How can one antibody surface suit both an exposed hydrophobic patch and the charged residues beside it? That is the problem posed by this largely helical site on a plasmid replication protein RepL domain-containing protein from Euryarchaeota. A tryptophan and an isoleucine offer nonpolar surface to bury, but nearby asparagines and glutamates need polar partners to replace any water a binder displaces. Every structure and binding effect described here is computed, and none has been checked by experiment.

The target sequence is: MEHDKAIEELEKFFSLVNNKLSTKKKLKAGLQILEELHLNGGRVNSWIMGNEIIPKIAEEQSISAPTVYRALNDLIELGIIARTAKGGYTLSPTFRKRVYRLYKQLGYLV

The starting antibody Fv is: VH: QVQLVQSGAEVKKPGASVKVSCKAFGYTFTNHRIHWVRQAPGQGLEWVGWIYPKKGNTNYAQKFQGRVTMTRDTSISTAYMELSRLRSDDTAVYYCARPEGSKEVRIIWGQGTMVTVSS VL: DIQMTQSPSSVSASVGDRVTIACRASESVRDQLNWYQQRPGKAPQLLIYAASNLRSGVPSRFSGSGSGTDFTLTINSLQPEDFATYYCQQGLYGPWTFGGGTKLEIK

Computed backbone of the complex, before any changes:
């Protein structure tokens, strides 16, 4: 499926470019958080994140809820997930623009 | 409109089984867990478990391990909870519930199914 | 499993009173403690989530506070419609677990 391919490409990217999501457990958890946001229309309330998404990922991946929460925090620090004014979580609408701007700046070095 | 509609009241004898249904409307059934919560008359809320309809995987409260089975039929957007070897202290209202929220959270509850276990 | 201990089990109070209900988790649930209100004959309704966030439409006389293991629900200026049972709940660590409930009776 198209989103399965997108998940695979994101995994390759994060494996290469930073020490956030740097363990296999955190990376798998982070990618599933992104998938869950997508399935919920790109935005979830903090209750849904804490009581539905994080526990589901923890169970399905056989990892601790704190590990999933740390992956969420990494995604926020990377700017991939943004907090909303009422404490929710949204896929950042500008992340793709930020990655494209970085790509253009790297082109000036080559 | 998001809605959960449960099967009707049941009267059972000790040792029997009961299967309660919960039909979902107004959302993509496979994408969200269905929780089951029960409440004995005059008592508090007790979580029974959840099912994730997409994969069919479940998680049951320790108290119900070995007696509860949760299933679903995705073709009719319906979740089921079956409780076996019924005892009089299984008499309760059984609710299915599905949390929902992108901007604001709400819990969509079924109307409840009274299960009475008496000799 | 995380156990939720709620106190008191019941409270009798007058309209206008301030009521405080306590909930303690057996281990830290961070801020992921939720409060539900249940009126007689009805399904429970989410009141407060993540310790202190009021669900839309909940009157401002309700407030929640706490983190880690110790949490409180406060009702300022109690109203007749606040007659209900209140439950704390967590769902972050494994199965949902509820407190035993606090029945609020209006004198």
């Amino acid at each position: 499926m198209e989103h399965d391919k997108a998940i695979e490409e994101l995994e390759k990217f994060f494996s290469l470019v930073n020490n956030k999501l740097s363990t296999k457990k955190k990376l798998k958890a982070g990618l599933q958080i992104l998938e869950e946001l997508h399935l919920n229309g790109g935005r979830v309330n903090s209750w849904i994140m804490g009581n539905e998404i994080i526990p589901k990922i923890a169970e399905e991946q056989s990892i601790s809820a704190p590990t999933v929460y740390r992956a969420l925090n990494d995604l926020i620090e990377l700017g991939i997930i943004a907090r909303t004014a009422k404490g929710g979580y949204t896929l950042s609408p500008t992340f793709r623009k930020r990655v494209y701007r970085l790509y253009k700046q790297l082109g000036y070095l080559v | 409109q998001v809605q959960l509609v449960q099967s009707g009241a049941e009267v059972k004898k000790p040792g029997a089984s009961v299967k309660v249904s919960c039909k979902a409307f107004g959302y993509t059934f496979t994408n969200h867990r269905i929780h089951w919560v029960r409440q004995a008359p005059g008592q508090g809320l007790e979580w029974v478990g959840w099912i994730y309809p997409k994969k069919g995987n479940t998680n049951y409260a320790q108290k119900f391990q070995g007696r509860v089975t949760m299933t679903r039929d995705t073709s009719i957007s319906t979740a089921y909870m079956e409780l076996s070897r019924l005892r009089s202290d299984d008499t309760a209202v059984y609710y299915c519930a599905r949390p929902e929220g992108s901007k604001e959270v709400r819990i969509i509850w079924g109307q409840g199914t009274m299960v009475t276990v008496s000799s | 499993d995380i156990q939720m201990t709620q106190s008191p089990s019941s409270v009798s109070a007058s309209v206008g009173d301030r009521v405080t209900i306590a909930c303690r988790a057996s281990e830290s649930v961070r801020d992921q403690l939720n409060w539900y209100q249940q009126r007689p004959g009805k399904a429970p309704q989410l009141l407060i989530y993540a310790a202190s966030n009021l669900r839309s439409g909940v009157p401002s006389r309700f407030s929640g506070s706490g983190s880690g293991t110790d949490f409180t629900l406060t009702i300022n200026s109690l109203q007749p419609e606040d007659f209900a049972t209140y439950y704390c709940q967590q769902g972050l660590y494994g199965p949902w677990t509820f407190g035993g409930g606090t029945k609020l009776e209006i004198k």

Numbering runs sequentially along each chain, rather than by an antibody scheme, and antibody residues are marked heavy or light. Each candidate is made from, and compared with, the parent sequence, meaning the best design so far.

What happens on changing heavy arginine 33 to lysine, in CDR-H1? The mutation is expected to hurt badly. Heavy Arg33 forms a salt bridge with target Glu52, lies against target Lys56, and hydrogen bonds to the target backbone at Asn51 and Glu52. The lysine candidate yields no reliable model of the complex. Since the charge is retained, arginine's reach and multiple hydrogen bond donors may be what matters.

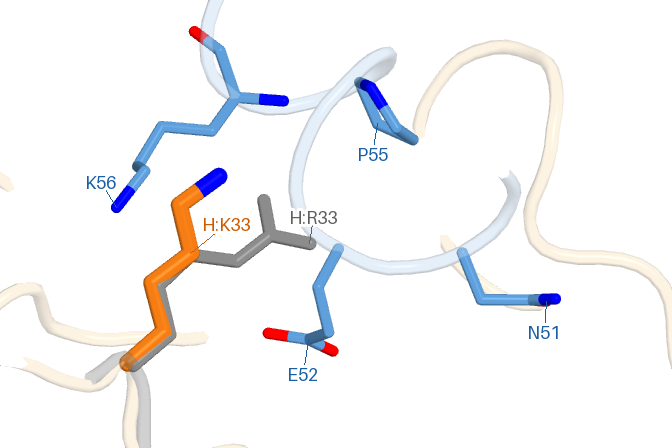
Heavy arginine 33 (gray) to lysine (orange) is overlaid on the parent's pose, with target Asn51, Glu52, Pro55 and Lys56 in blue. The close-ups each come from a single predicted structure, whose polar contacts are dashed; the text goes by what most predictions agree on, which may be fewer bonds.

What about heavy glutamate 104 to leucine, in CDR-H3? This too is expected to hurt greatly. The glutamate only grazes target Asn45, yet with leucine the antibody cannot be placed with confidence. So slight a contact does not explain the result.

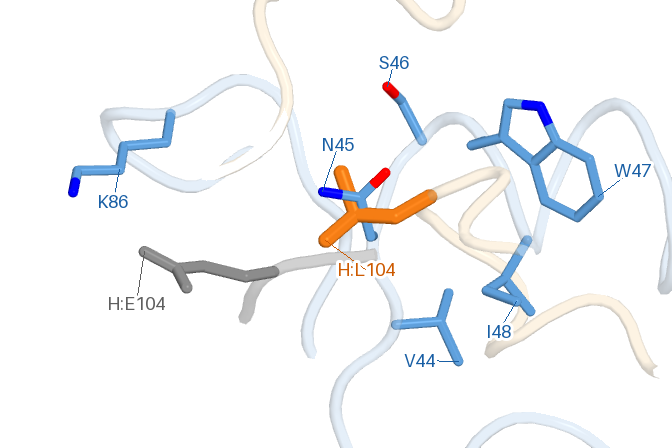
Heavy glutamate 104 to leucine is overlaid on the parent's pose near target Asn45, Trp47 and Ile48.

How does the neighboring mutation, heavy valine 105 to leucine, fare? It is expected to help a great deal, and this candidate becomes the parent sequence. Valine touches target Asn45, Trp47 and Ile48, while leucine rests on just the hydrophobic pair, which its extra carbon may let it cover better. Elsewhere, light Asp31 and Gln32 gain hydrogen bonds to target Ser46, and light Gln32 meets target Trp47, although heavy His35, Trp50 and Ile107 lose packing. Some of the benefit may come from this wider resettling.

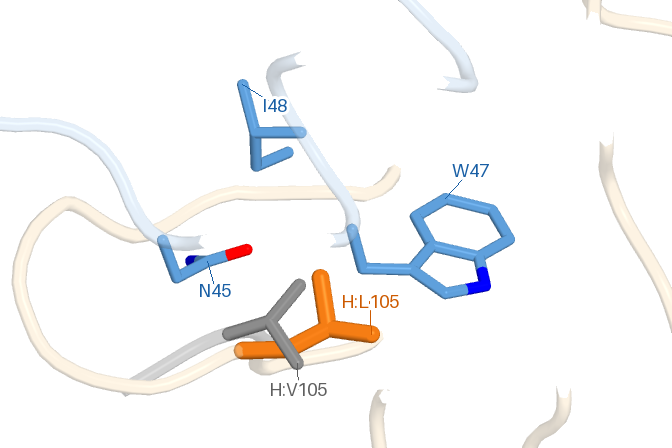
Heavy valine 105 to leucine is shown with target Asn45, Trp47 and Ile48.

What follows from heavy glutamate 100 to glutamine, also in CDR-H3? It is expected to hurt severely. The glutamate has only a marginal contact with target Ile48, but its uncharged counterpart leaves no dependable binding arrangement. The charge may support the loop's shape or electrostatic balance, though the contacts do not show this.

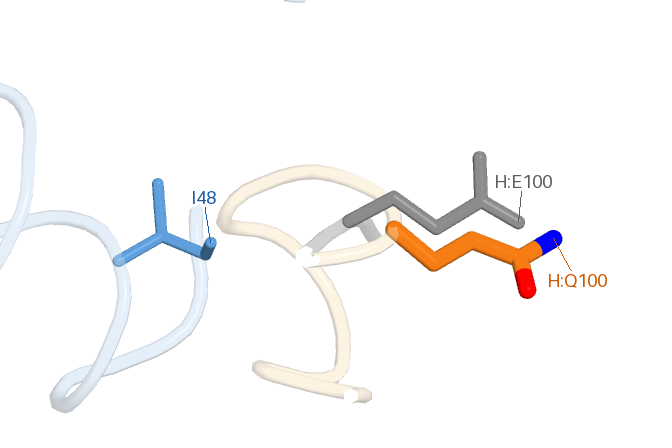
Heavy glutamate 100 to glutamine is overlaid on the parent's pose beside target Ile48.

In CDR-L1, what is the effect of light arginine 30 to tryptophan? The mutation is expected to hurt. Arginine lies against target Tyr69, which the tryptophan hardly reaches. New hydrogen bonds form elsewhere to target Asn45 and Asn51, but light Asp31 and Gln32 lose theirs to target Ser46, suggesting that the bulky ring disturbs its own loop.

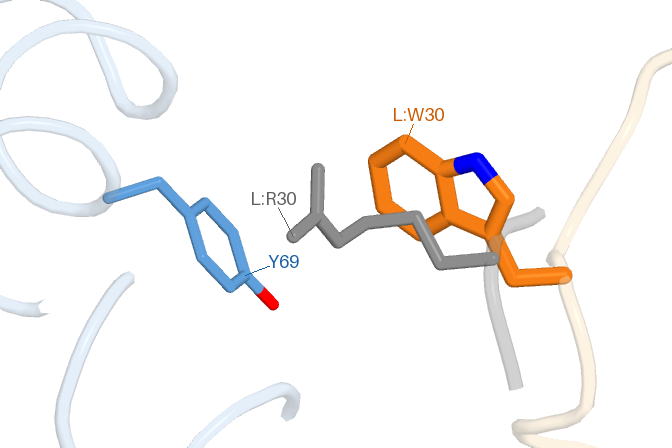
Light arginine 30 to tryptophan is shown beside target Tyr69.

And light glycine 94 to serine, in CDR-L3? Small as it is, this change is expected to hurt a lot. The glycine backbone hydrogen bonds to target Asn51, whereas serine makes no lasting target contact, and light Asp31 and Gln32 lose hydrogen bonds too. The loop may need a backbone shape or close fit that only glycine allows.

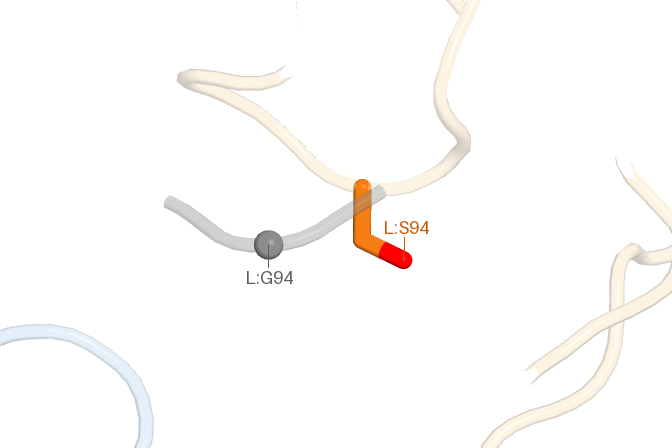
Light glycine 94 to serine is shown with the parent overlaid on the candidate's pose and no target residue near enough to draw.

How does heavy glutamate 100 to valine compare with the parent sequence? It is expected to hurt, though less than glutamine does. Valine skims target Ile48 just as glutamate does, while contacts shift elsewhere and light Asp31 loses its bond to target Ser46. Both replacements remove a negative charge, a plausible shared cost, but why valine is the milder one is unclear.

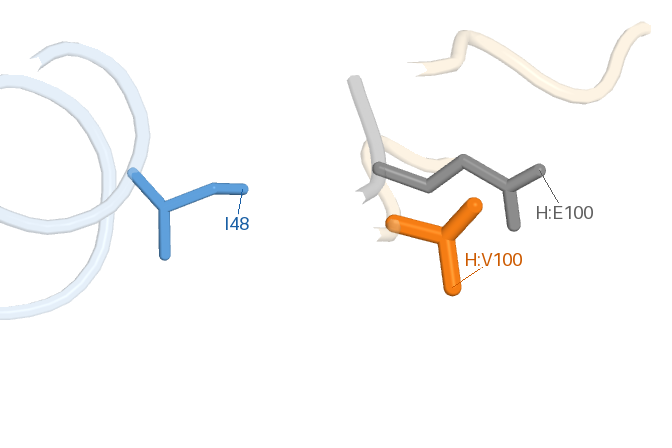
Heavy glutamate 100 to valine is shown next to target Ile48.

What if light arginine 30 to glycine comes with light glutamine 32 to leucine? Together they are expected to make little difference, and neither is kept. Glycine gives up the contact with target Tyr69. Leucine cannot make glutamine's hydrogen bonds to the target backbone at Ser46 and Asn51, but it lies against both residues and still meets target Trp47 and Gly50. Added packing may offset the losses, though the two effects cannot be separated.

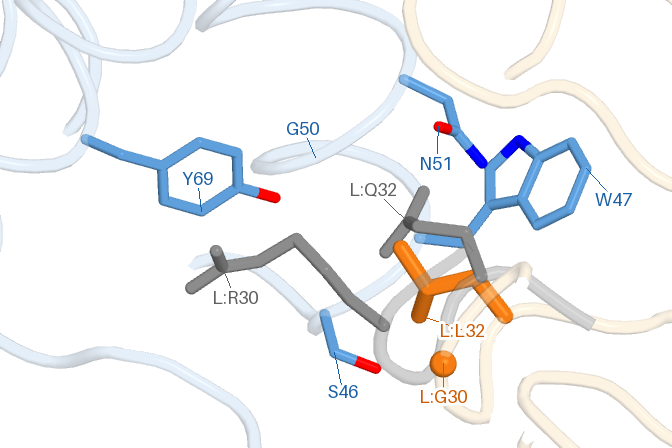
Light arginine 30 to glycine and light glutamine 32 to leucine appear with target Ser46, Trp47, Gly50, Asn51 and Tyr69.

What comes of pairing heavy asparagine 57 to serine, in CDR-H2, with light leucine 54 to valine, in CDR-L2? The pair is expected to help, and both mutations enter the parent sequence. The shorter serine keeps asparagine's hydrogen bond to target Glu59, while valine drops leucine's faint contact with target Lys86. Heavy Tyr52 gains packing with target Glu59 and a hydrogen bond to target Glu60. The heavy Asn31 backbone also bonds to target Lys56, although heavy Arg33 loses its bond to target Asn51. A closer fit around the glutamates may explain the gain, but neither mutation can be credited alone.

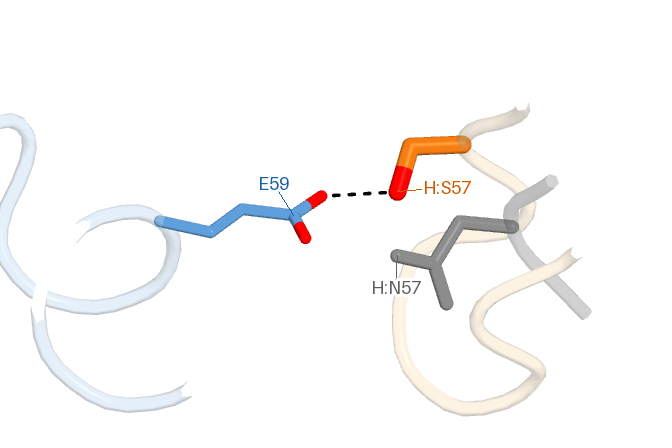
Heavy asparagine 57 to serine is shown with target Glu59.

What does heavy lysine 103 to valine do in CDR-H3? It is expected to leave binding about the same, so the parent sequence stands. Both side chains rest against target Arg43, and valine removes a close approach of two positive charges. Any relief may be small, or balanced by light Asn53 losing its packing with target Lys86.

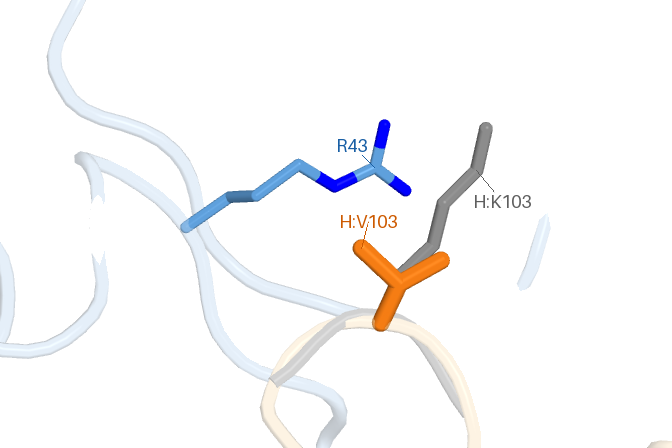
Heavy lysine 103 to valine is shown beside target Arg43.

How about heavy histidine 32 to phenylalanine, in CDR-H1, together with heavy leucine 105 to methionine? This combination is expected to hurt greatly. Phenylalanine cannot supply histidine's hydrogen bond to target Glu52 and merely brushes target Leu39 and Asn40. Methionine still covers target Trp47 and Ile48 and also reaches Asn45. Meanwhile, heavy Arg33 switches its salt bridge from target Glu59 to Glu52. Either mutation, or both, could be responsible.

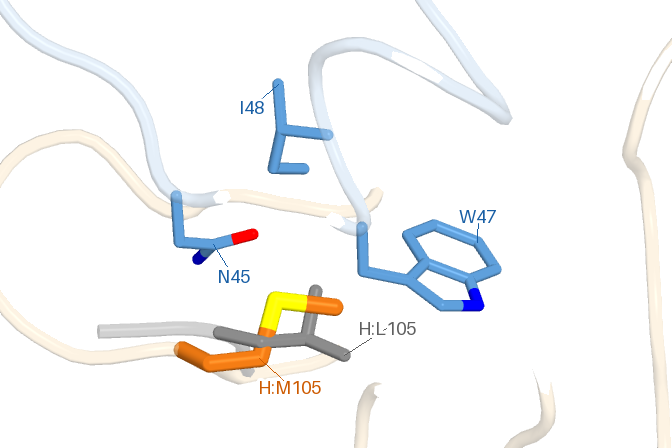
Heavy leucine 105 to methionine is shown with target Asn45, Trp47 and Ile48.

What happens when heavy glutamate 104 to histidine accompanies light tryptophan 96 to histidine? They are expected to hurt severely, and no trustworthy complex emerges. In the parent sequence, light Trp96 of CDR-L3 lies against target Trp47 and hydrogen bonds to target Asn51, a double role that a smaller ring may not fill. However, replacing heavy Glu104 with leucine is very costly by itself, so the loss cannot be assigned to the light chain alone.

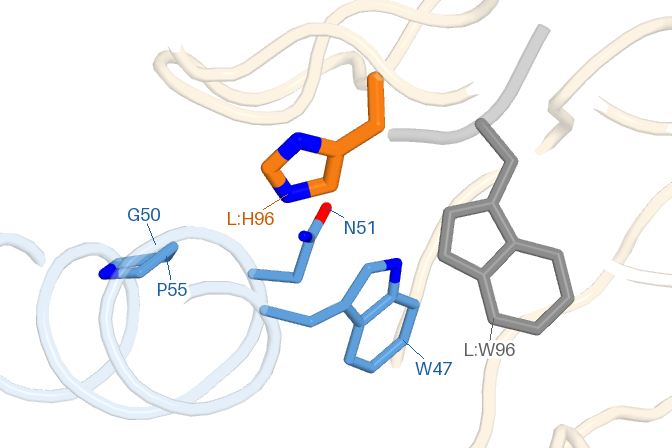
Light tryptophan 96 to histidine is shown with target Trp47, Gly50, Asn51 and Pro55.

How do heavy lysine 103 to tryptophan and light glutamine 89 to tryptophan, in CDR-L3, perform together? They are expected to hurt badly. Each ring keeps its predecessor's contact, the heavy one with target Arg43 and the light one with target Trp47. Farther away, heavy Arg33 again trades target Glu59 for Glu52, and heavy Tyr52 loses its packing with target Glu59. The added bulk may shift how the antibody sits.

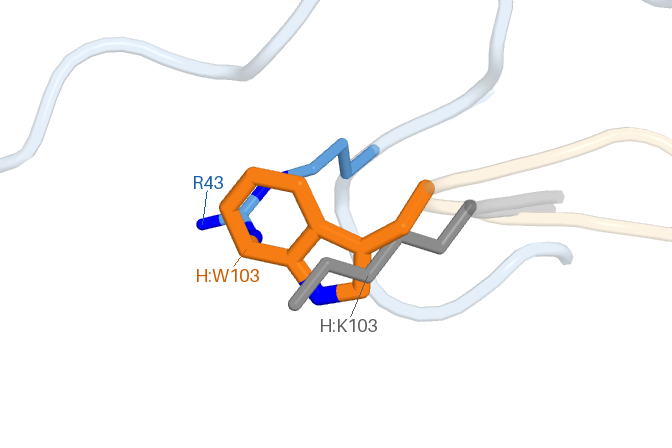
Heavy lysine 103 to tryptophan is shown beside target Arg43.

What about light glycine 94 to phenylalanine? It is expected to hurt a great deal. The ring reaches target Pro55, but glycine's backbone bond to target Asn51 disappears, as do CDR-L1 contacts with target Tyr69 and Ser46. Serine loses that same backbone bond, which strengthens the inference that this position has little tolerance for a side chain.

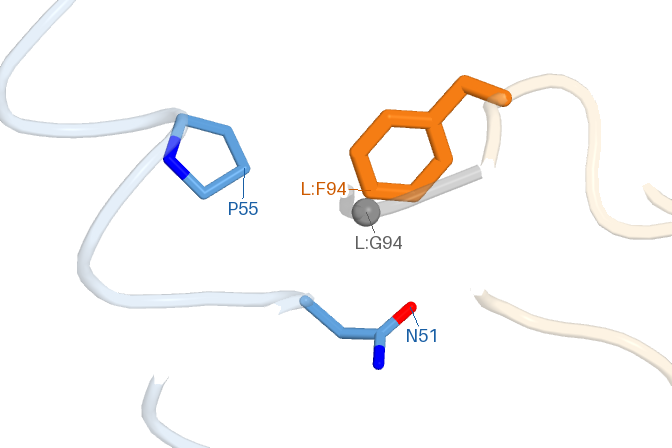
Light glycine 94 to phenylalanine appears near target Asn51 and Pro55, with the parent overlaid on the candidate's pose.

What results from combining light tyrosine 93 to lysine with light glycine 94 to phenylalanine? This pair is also expected to hurt greatly. Light Tyr93 spreads over target Ala65, Pro66 and Tyr69 and shares a backbone hydrogen bond with target Gly50, whereas lysine finds no stable partner. Phenylalanine again exchanges target Asn51 for Pro55. Because that mutation is so damaging alone, the lysine's own cost is uncertain.

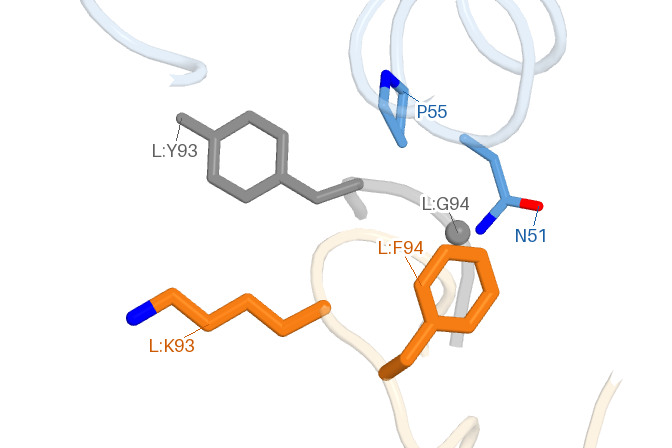
Light tyrosine 93 to lysine and light glycine 94 to phenylalanine appear near target Asn51 and Pro55, with the parent overlaid on the candidate's pose.

How does a candidate with heavy tyrosine 52 to methionine and light glutamine 32 to isoleucine fare? The mutations are expected to hurt severely, leaving the bound position uncertain. They remove side chains that hydrogen bond in separate regions, the tyrosine to target Glu60 and the glutamine to the target backbone at Ser46 and Asn51. Losing both may be too much, though their shares are unknown.

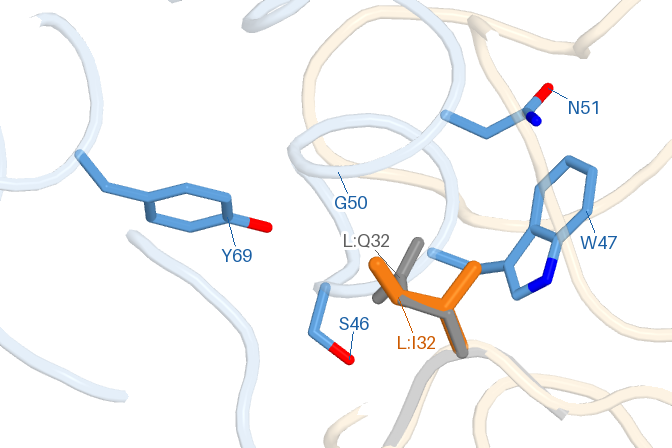
Light glutamine 32 to isoleucine is overlaid on the parent's pose near target Ser46, Trp47, Gly50 and Asn51.

What does light arginine 30 to tryptophan do in the current parent sequence? Here it is expected to hurt a lot. The ring does preserve arginine's packing with target Tyr69, but heavy Arg33 and Tyr52 lose contacts with target Glu59, while heavy His35 gains a bond to target Glu52. Across both parents, disturbance of other contacts seems a likelier cause than the fit against target Tyr69.

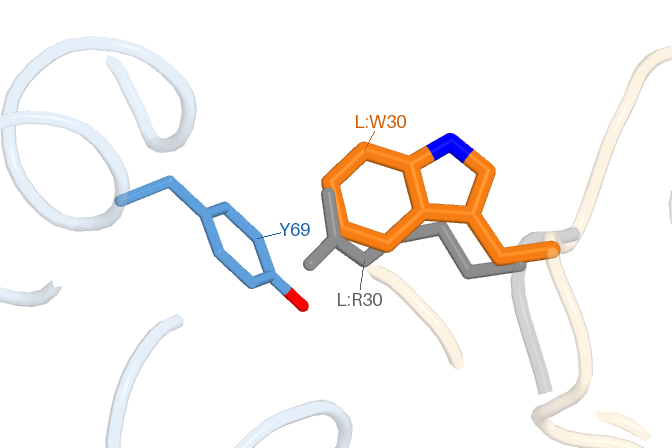
Light arginine 30 to tryptophan is shown with target Tyr69.

Which design is best overall? It carries heavy valine 105 to leucine, heavy asparagine 57 to serine and light leucine 54 to valine. Together these are expected to help greatly relative to the start, and the interface is modeled with confidence.

Its sequence is: VH: QVQLVQSGAEVKKPGASVKVSCKAFGYTFTNHRIHWVRQAPGQGLEWVGWIYPKKGSTNYAQKFQGRVTMTRDTSISTAYMELSRLRSDDTAVYYCARPEGSKELRIIWGQGTMVTVSS VL: DIQMTQSPSSVSASVGDRVTIACRASESVRDQLNWYQQRPGKAPQLLIYAASNVRSGVPSRFSGSGSGTDFTLTINSLQPEDFATYYCQQGLYGPWTFGGGTKLEIK

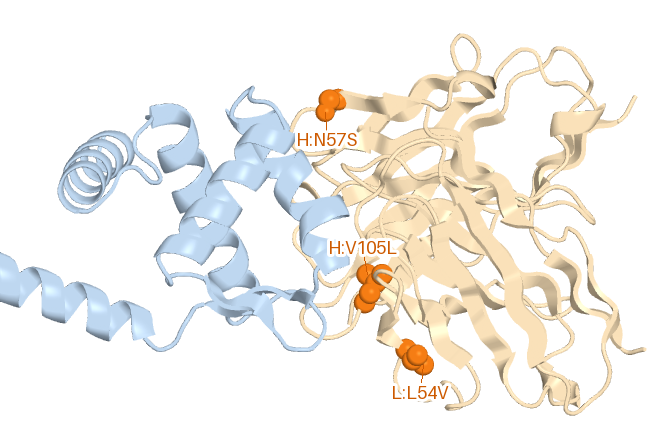
The whole final complex shows the target in pale blue, the antibody in pale orange and the side chains that differ from the start as orange spheres.

What, then, does this target want from a binder? The predictions favor a hydrophobic center with polar partners around it. Leucine at heavy 105 covers target Trp47 and Ile48, and light Gln32, Asn34, Gln89 and Trp96 also surround that tryptophan. Light Tyr93 provides an aromatic surface for target Ala65, Pro66 and Tyr69. Backbone hydrogen bonds run from heavy Gly101 and Ser102 to target Asn45, and from light Gly91 and Gly94 to target Asn51. At target Glu59 and Glu60, the favored design offers positive charges from heavy Arg33 and Lys54 and hydroxyl groups from heavy Tyr52 and Ser57.

The predictions also favor keeping the glutamates at heavy 100 and 104, despite their minimal contact, while heavy 103 accepts lysine or valine. They argue against lysine at heavy 33, tryptophan at light 30 and replacing glycine at light 94. Extra bulk calls for caution, since a large ring can keep or gain a local contact while unsettling hydrogen bonds and salt bridges elsewhere.